# Designing a minibinder against CoA-binding protein

The target is CoA-binding protein, with the sequence: MEQNESKTDVSSEEIEDILENYKTVAVVGLSPKEDSPSYKVASYLQSKGFRVIPISPLGQDILVEKVYPRLLEVPFEIDIVDIFRKPEAVLEIVKEAIEKRAKVVWMQEGVINNEAAELARKAGIRVVMDRCIKKDHQKLFG

The starting binder has the sequence: QEKVVPAAESQTLLVRELAEELQKRANLSEQQMSKYFVIFQQQIYKAFRKEYGDSDVISKKELKKYAEKFEKKMEKMAKKLQQ

Folding the sequences together gives this model.
């Protein structure tokens, strides 16, 4: 599968550096359903001292945080853009992450978009693709 | 009988309350407030983990003790920032 070929370009050391140094995480596609993967991941990060910023069209708070409909509406800096959206939506999210000057774009398991990844890298943004940020954090710090 | 609440949600609500109060007292921009939010979140996370490990719940009594402790810290920060 050609879209999976870049899954392993990020070293454990780079992942560790990202998770140690960046604590503000925008979770794009965060579901308020407690049994959803996005909610479980966001809840885990919050429980480990990360600030989770929900990005969703829904208007009610999720995990005691204000929900913003788009990255660009967040009135403060975001370190990590953590993406739980279908691959076709990723390119537009990455364009917003670049304008927002995010440090990292993190595409969750099954989220693969090589065009978006290259765009982010060209803008100087670190890319993690097709990995679960919760599982990586548990492995390194848990 | 001691009542308990979800630890992670309660910690986050406390952090939000502290950061919003600091923002109000010190007239912080949204960016400044977000930085203090993370500072409080890290400090409160570390304090709870030290005392309770990875417990899913915390008693309301213990939550009140942490709230009073961190309110004092926030008040000191506000005074310093108002100078």
């Amino acid at each position: 599968m050609e879209q999976n070929e870049s899954k392993t370009d990020v070293s454990s050391e780079e992942i560790e550096d990202i998770l140690e140094n960046y604590k503000t995480v925008a979770v794009v596609g965060l579901s308020p359903k407690e049994d959803s993967p996005s909610y479980k991941v966001a809840s885990y990060l919050q429980s480990k001292g990360f600030r989770v910023i929900p990005i969703s069209p829904l208007g009610q708070d999720i995990l005691v945080e204000k929900v913003y409909p788009r990255l660009l509406e967040v009135p403060f800096e975001i370190d990590i853009v953590d993406i739980f959206r279908k691959p076709e939506a990723v390119l537009e999210i990455v364009k917003e992450a670049i304008e927002k000057r995010a440090k990292v774009v993190w595409m969750q398991e099954g989220v693969i978009n090589n065009e978006a990844a290259e765009l982010a890298r060209k803008a100087g943004i670190r890319v993690v693709m097709d990995r679960c940020i919760k599982k990586d954090h548990q492995k390194l710090f848990g | 009988q001691e009542k308990v609440v979800p630890a992670a949600e309660s910690q986050t609500l406390l952090v939000r309350e502290l950061a919003e109060e600091l923002q109000k007292r010190a007239n912080l921009s949204e960016q400044q407030m977000s930085k203090y939010f993370v500072i409080f979140q890290q400090q409160i996370y570390k304090a709870f983990r030290k005392e309770y490990g990875d417990s899913d719940v915390i008693s309301k009594k213990e939550l009140k003790k942490y709230a009073e402790k961190f309110e004092k810290k926030m008040e000191k920060m506000a005074k310093k920032l108002q100078q």

All structures and binding effects described here are predicted by computation, and none has been measured in a laboratory.

1. What happens when the starting binder receives R16L, in its first helix? The replacement is predicted to be very harmful. R16 forms a salt bridge with the target's D61 and a hydrogen bond to the backbone of the target's V64. A leucine side chain can do neither, which may be why this design finds no reliable position on the target. The starting binder remains the current lead.

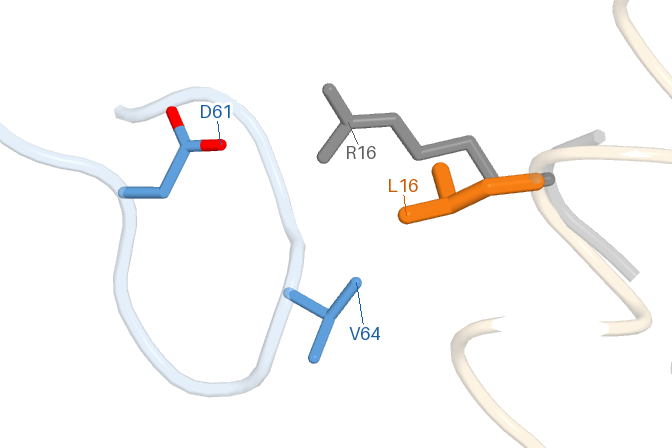
R16L is laid onto the earlier design's pose near target D61 and V64, with the old side chain in gray, the new one in orange and target residues in blue. Dashes in these pictures mark polar contacts in a single prediction; some don't hold up in repeat predictions, and the text doesn't count them.

2. How does R16M fare at the same position? It too is predicted to do great harm, and it is dropped. Methionine is long and flexible like arginine, but it has no charge for the target's D61 and no hydrogen bond to donate to the V64 backbone. The modelled complex becomes uncertain, suggesting that length cannot substitute for arginine's polar tip.

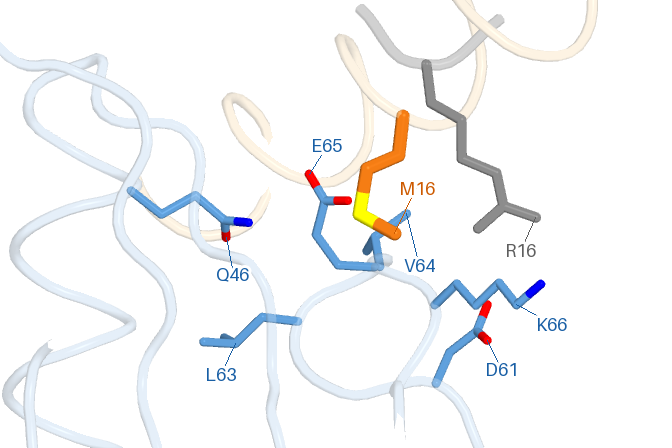
R16M is overlaid on the earlier design's pose, among target residues including D61, L63, V64 and E65.

3. What does F37E do in the binder's second helix? The prediction is a very harmful change, so F37 stays. Phenylalanine rests against the target's R51, and glutamate keeps that contact while adding a salt bridge to it. Elsewhere, binder R16 loses its salt bridge to target D61, binder Q41 moves its hydrogen bond from the backbone of target F50 to that of Q46, and binder T12 meets target E65. The new charge pair apparently cannot make up for the missing ring and these rearrangements.

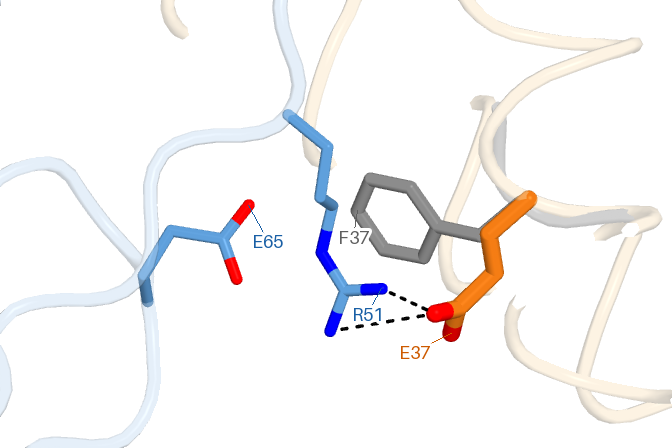
F37E is shown with target R51 and E65.

4. What about S34N, a turn earlier in that helix? This replacement is predicted to be helpful. Serine simply lies against the target's F76. Asparagine preserves that contact and adds hydrogen bonds to T24 and R51 on the target's strands, probably because its amide reaches polar groups that the short serine cannot. Binder A8 loses touch with target S47, and binder R49 comes near the like-charged target K48, but the balance is favorable. The S34N design becomes the current lead.

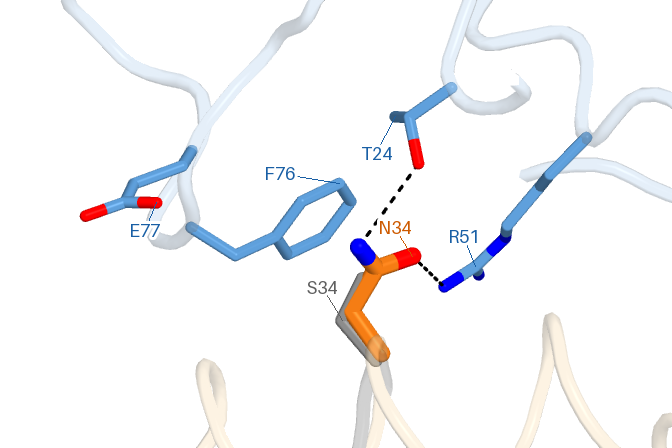
S34N is shown with target T24, R51, F76 and E77.

5. What comes of adding Q41M, also in the second helix? It is helpful in the prediction and joins S34N in the current lead. Glutamine sits against the target's G49 and hydrogen-bonds to the backbone of F50. Methionine keeps only the G49 contact, while binder A8 regains its contact with target S47. Glycine leaves the target's backbone exposed, and a flexible nonpolar side chain may cover that surface well enough to outweigh the lost hydrogen bond.

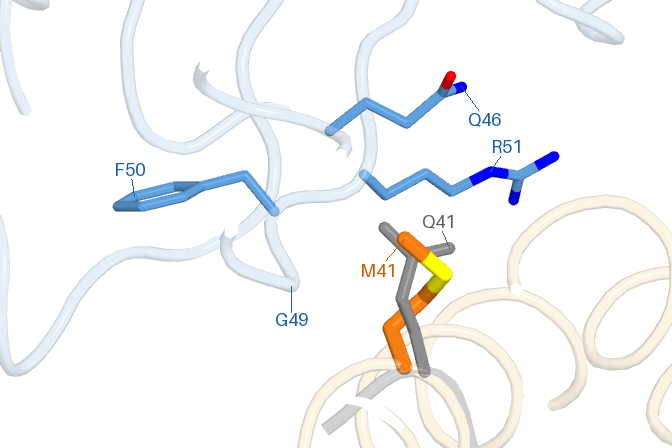
Q41M appears beside target Q46, G49, F50 and R51.

6. How does the current lead respond to F37D? The computed effect is very harmful, and the design is set aside. The ring that lay against the target's R51 gives way to a short acidic side chain, and no dependable bound arrangement emerges. Together with F37E, this suggests that a nearby arginine does not by itself make a position suitable for an acid.

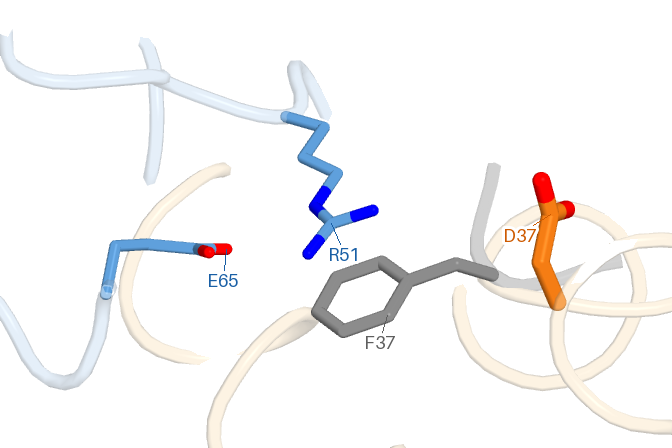
F37D is placed on the earlier design's pose, next to target R51 and E65.

7. What follows from V15A/F37Y, with a replacement in each of the first two helices? The pair is predicted to be helpful, and both enter the current lead. Binder position 15 has no lasting contact with the target as valine or alanine. At position 37, tyrosine keeps an aromatic ring against the target's R51 and adds a hydrogen bond to the target's E65. Its hydroxyl is a plausible source of the gain, but neither replacement is tested alone, so the credit cannot be assigned.

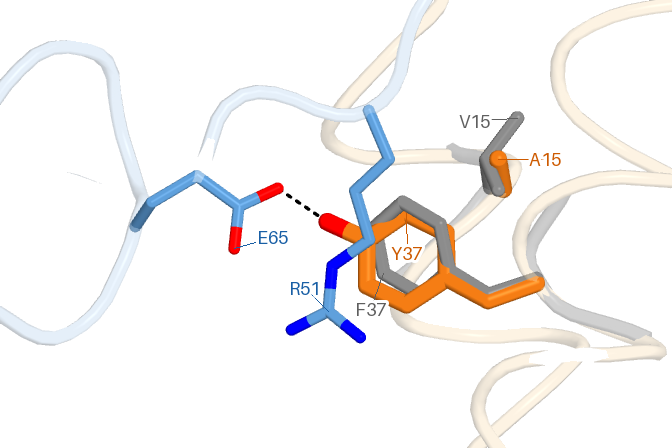
The V15A/F37Y design is shown with target R51 and E65.

8. Does N27G/S29D, in the loop between those helices, change anything? It is predicted to be harmless, with no clear gain either. Glycine allows the backbone more freedom and aspartate adds a negative charge, but neither binder position engages the target steadily before or after. That probably explains the even result, and the current lead keeps N27 and S29.

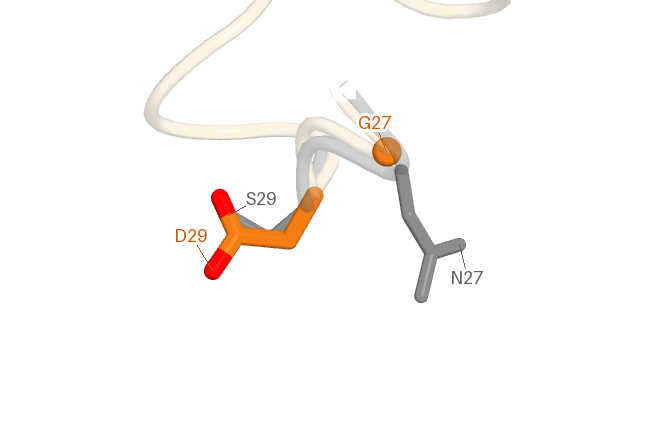
N27G/S29D is shown with no target residue near enough to be drawn.

9. What is the effect of A8L, early in the first helix? Great harm is predicted, and alanine is retained. A8 lies against S47 in a target helix, whereas the leucine design cannot be placed on the target with confidence. Both side chains are nonpolar, so size is the likely difficulty: a spot that fits a methyl group may have no room for a larger branched chain.

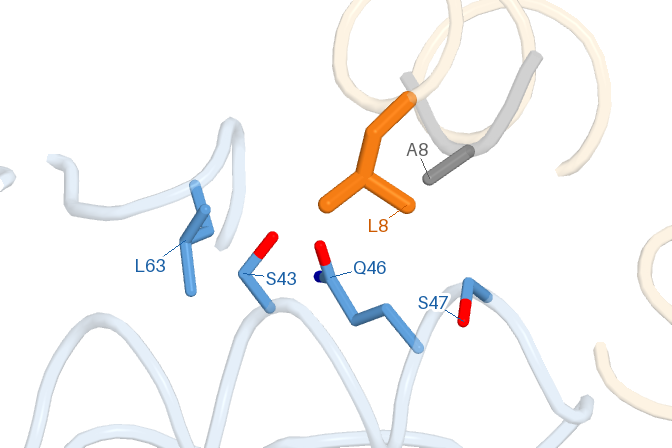
A8L is shown among target S43, Q46, S47 and L63.

10. Where does M33F, in the second helix, leave the binder? This replacement comes out as harmless in the prediction, about level with the current lead, and is not carried forward. Methionine only grazes the target's R51, and phenylalanine does no more. At the edge of the interface, one nonpolar side chain seems to serve as well as the other.

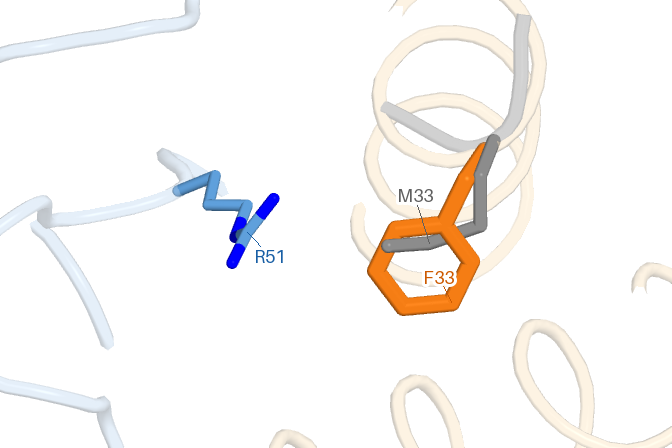
M33F appears next to target R51.

11. And if the same position takes M33R? That is predicted to be very harmful, so M33 stays. Methionine's contact with the target's R51 is marginal, yet with arginine the whole docked arrangement is in doubt. So faint a contact does not explain the result. Repulsion from R51 is one possibility, and it would fit the tolerance for uncharged phenylalanine here.

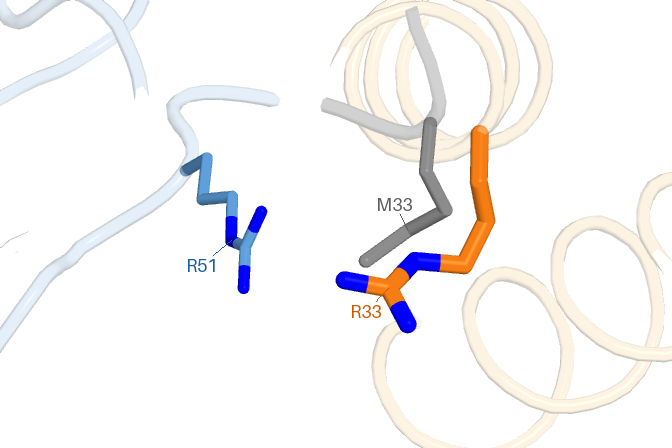
M33R appears next to target R51.

12. How does T12R play out in the first helix? The design is rejected, as the replacement is predicted to be very harmful. In the current lead, threonine nestles against the target's Q46 and V64. Arginine still touches Q46 and gains a hydrogen bond to it, but gives up V64. A compact side chain that fits against this nonpolar valine may be worth more than a hydrogen bond from a long, mobile one.

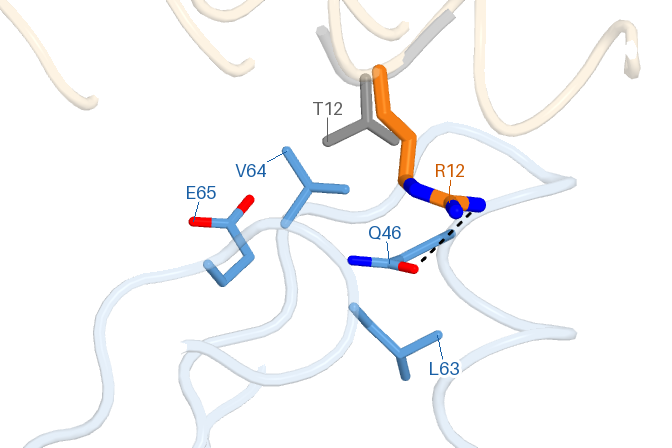
T12R is shown with target Q46, L63, V64 and E65.

13. What happens with D54N, in a binder loop? The replacement is predicted to be harmless but brings no advantage, so the current lead keeps D54. Aspartate forms a salt bridge with the target's K48, and the similarly shaped asparagine hydrogen-bonds to the same lysine. A polar partner appears to be enough here, with or without a negative charge.

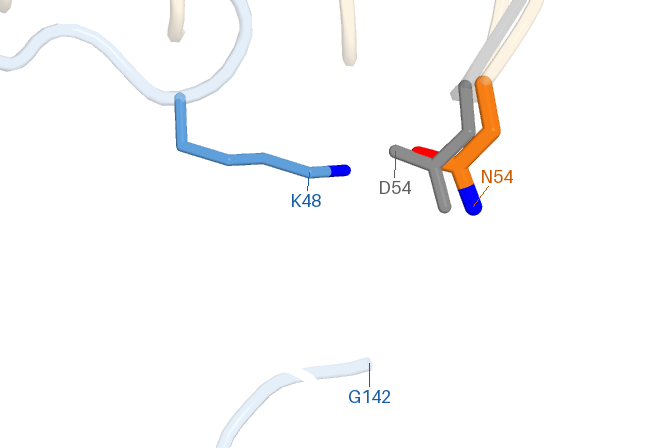
D54N is shown with target K48 and G142.

14. What does Y37R bring to the second helix? Its predicted effect is very harmful, and tyrosine stays. Y37 lies against the target's R51 and hydrogen-bonds to E65. Arginine keeps the R51 contact and makes a salt bridge with E65, but it also puts a positive charge beside R51, and binder Q31 loses its contact with target F76. Both signs of charge have now fared badly at position 37, which suggests that a neutral aromatic ring best suits a site between oppositely charged target residues.

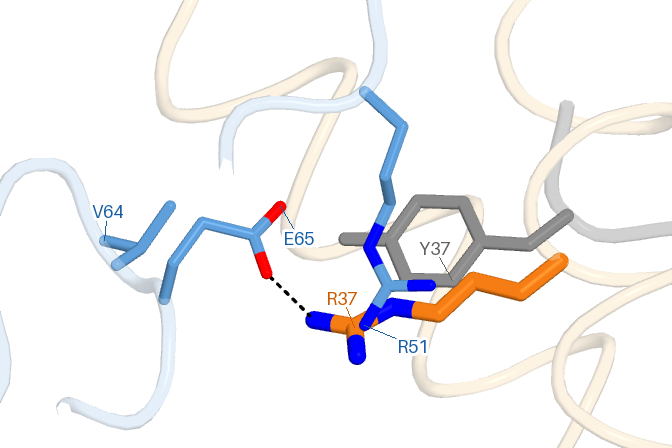
Y37R is shown with target R51 and E65.

15. How does E9K/M33F compare with the current lead? The combination is predicted to be harmless, performing about the same, and is not adopted. In the first helix, E9 just brushes the target's V64, while lysine settles against it more fully, presumably through its hydrocarbon stem. Binder F33 again only skims the target's R51. Since M33F alone is also neutral, the charge reversal and closer contact at position 9 seem to matter little.

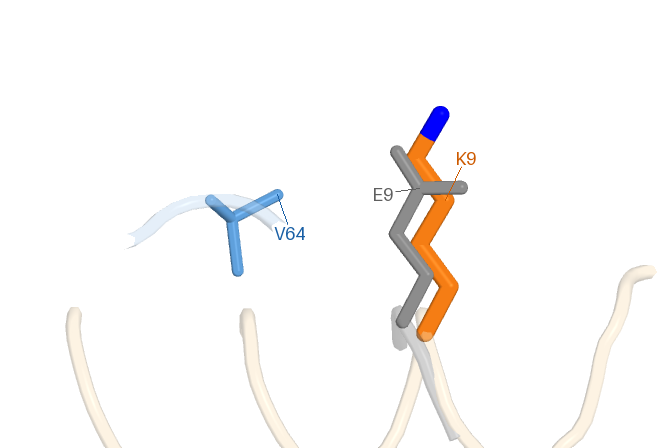
E9K is shown beside target V64.

16. What results from N34K in the second helix? It is very harmful by prediction, and N34 is kept. Asparagine hydrogen-bonds to the target's T24 and R51 while resting on F76, but the lysine design yields no trustworthy complex. Lysine is longer, cannot accept a hydrogen bond through its charged side chain, and would bring a positive charge toward R51. Any of these could explain why it fares so poorly where serine is workable and asparagine is better.

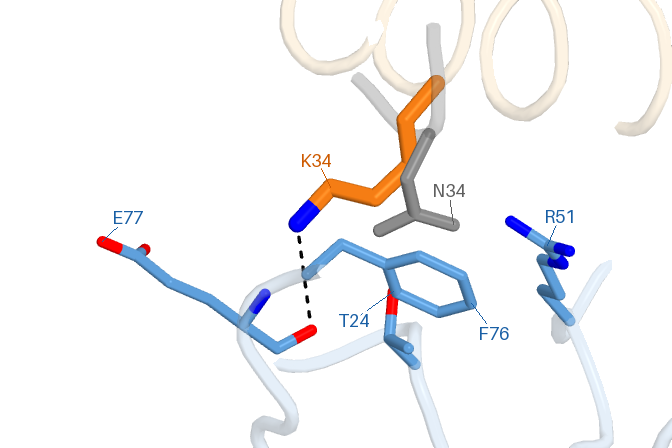
N34K is shown with target T24, R51, F76 and E77.

17. What about V38D/Y45D, both in the second helix? Together they are predicted to be very harmful, and neither is kept. Binder V38 leans on the target's K23, and binder Y45 covers the target's K48 and G49. With the aspartates, the binder has no well-defined place on the target. Lysine has a long nonpolar stem as well as a charged tip, and short acids may sacrifice packing against that stem. Either replacement, or both, could be responsible.

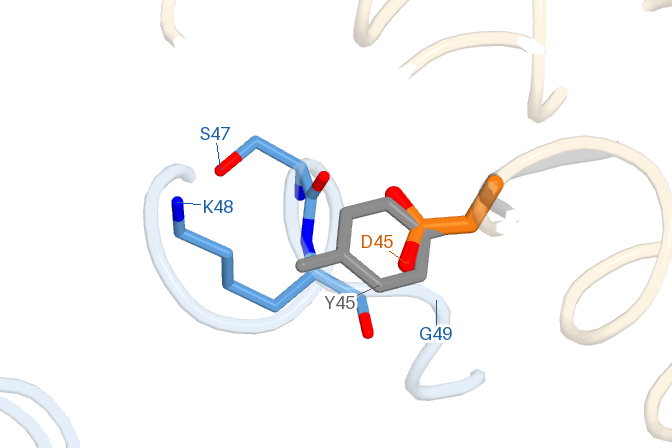
Y45D is superimposed on the earlier design's pose, near target S47, K48 and G49.

The best design overall is design 7, which carries V15A/S34N/F37Y/Q41M. It is predicted to be far better than the starting binder, and its interface is modelled with confidence.

Its sequence is: QEKVVPAAESQTLLARELAEELQKRANLSEQQMNKYYVIFMQQIYKAFRKEYGDSDVISKKELKKYAEKFEKKMEKMAKKLQQ

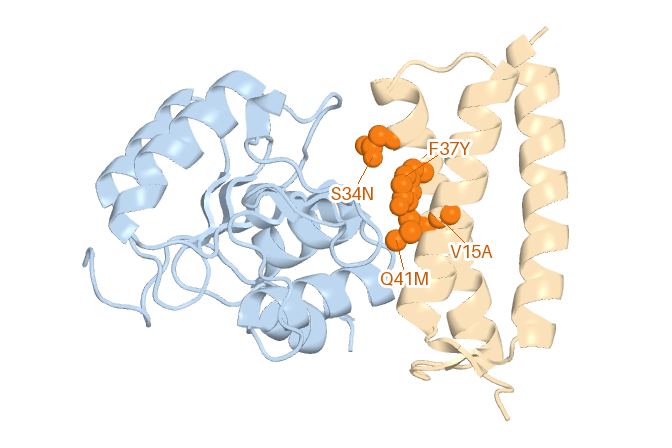
The whole final complex is shown with the target in pale blue, the binder in pale orange and the side chains that differ from the start as orange spheres.

What, then, does this target want from a binder? Along the binder's second helix, the predictions favor uncharged side chains around the target's R51. These are asparagine at 34, hydrogen-bonding to target T24 and R51, and an aromatic ring at 37, where tyrosine also reaches target E65. They prefer methionine to glutamine at 41, over target G49. The best design also retains V38 and Y45 against the target's lysines, with E30, Q31 and Q42 making further contacts whose importance is untested.

On the first helix, the predictions favor a small residue at 8, a compact threonine at 12 and arginine at 16. In the best design, R16 keeps its hydrogen bond to the backbone of target V64, although the salt bridge with D61 is no longer seen. There is more freedom at binder positions 9, 27 and 29, at 33 for methionine or phenylalanine, and at 54 for aspartate or asparagine.

The predictions disfavor either charge at binder position 37, positive charge at 33 or 34, bulky replacements at 8 or 12, nonpolar replacements at 16, and aspartates at 38 and 45 together. On this surface, a new salt bridge or hydrogen bond is no guarantee of better predicted binding, so each should be weighed against the packing it displaces and the charges beside it.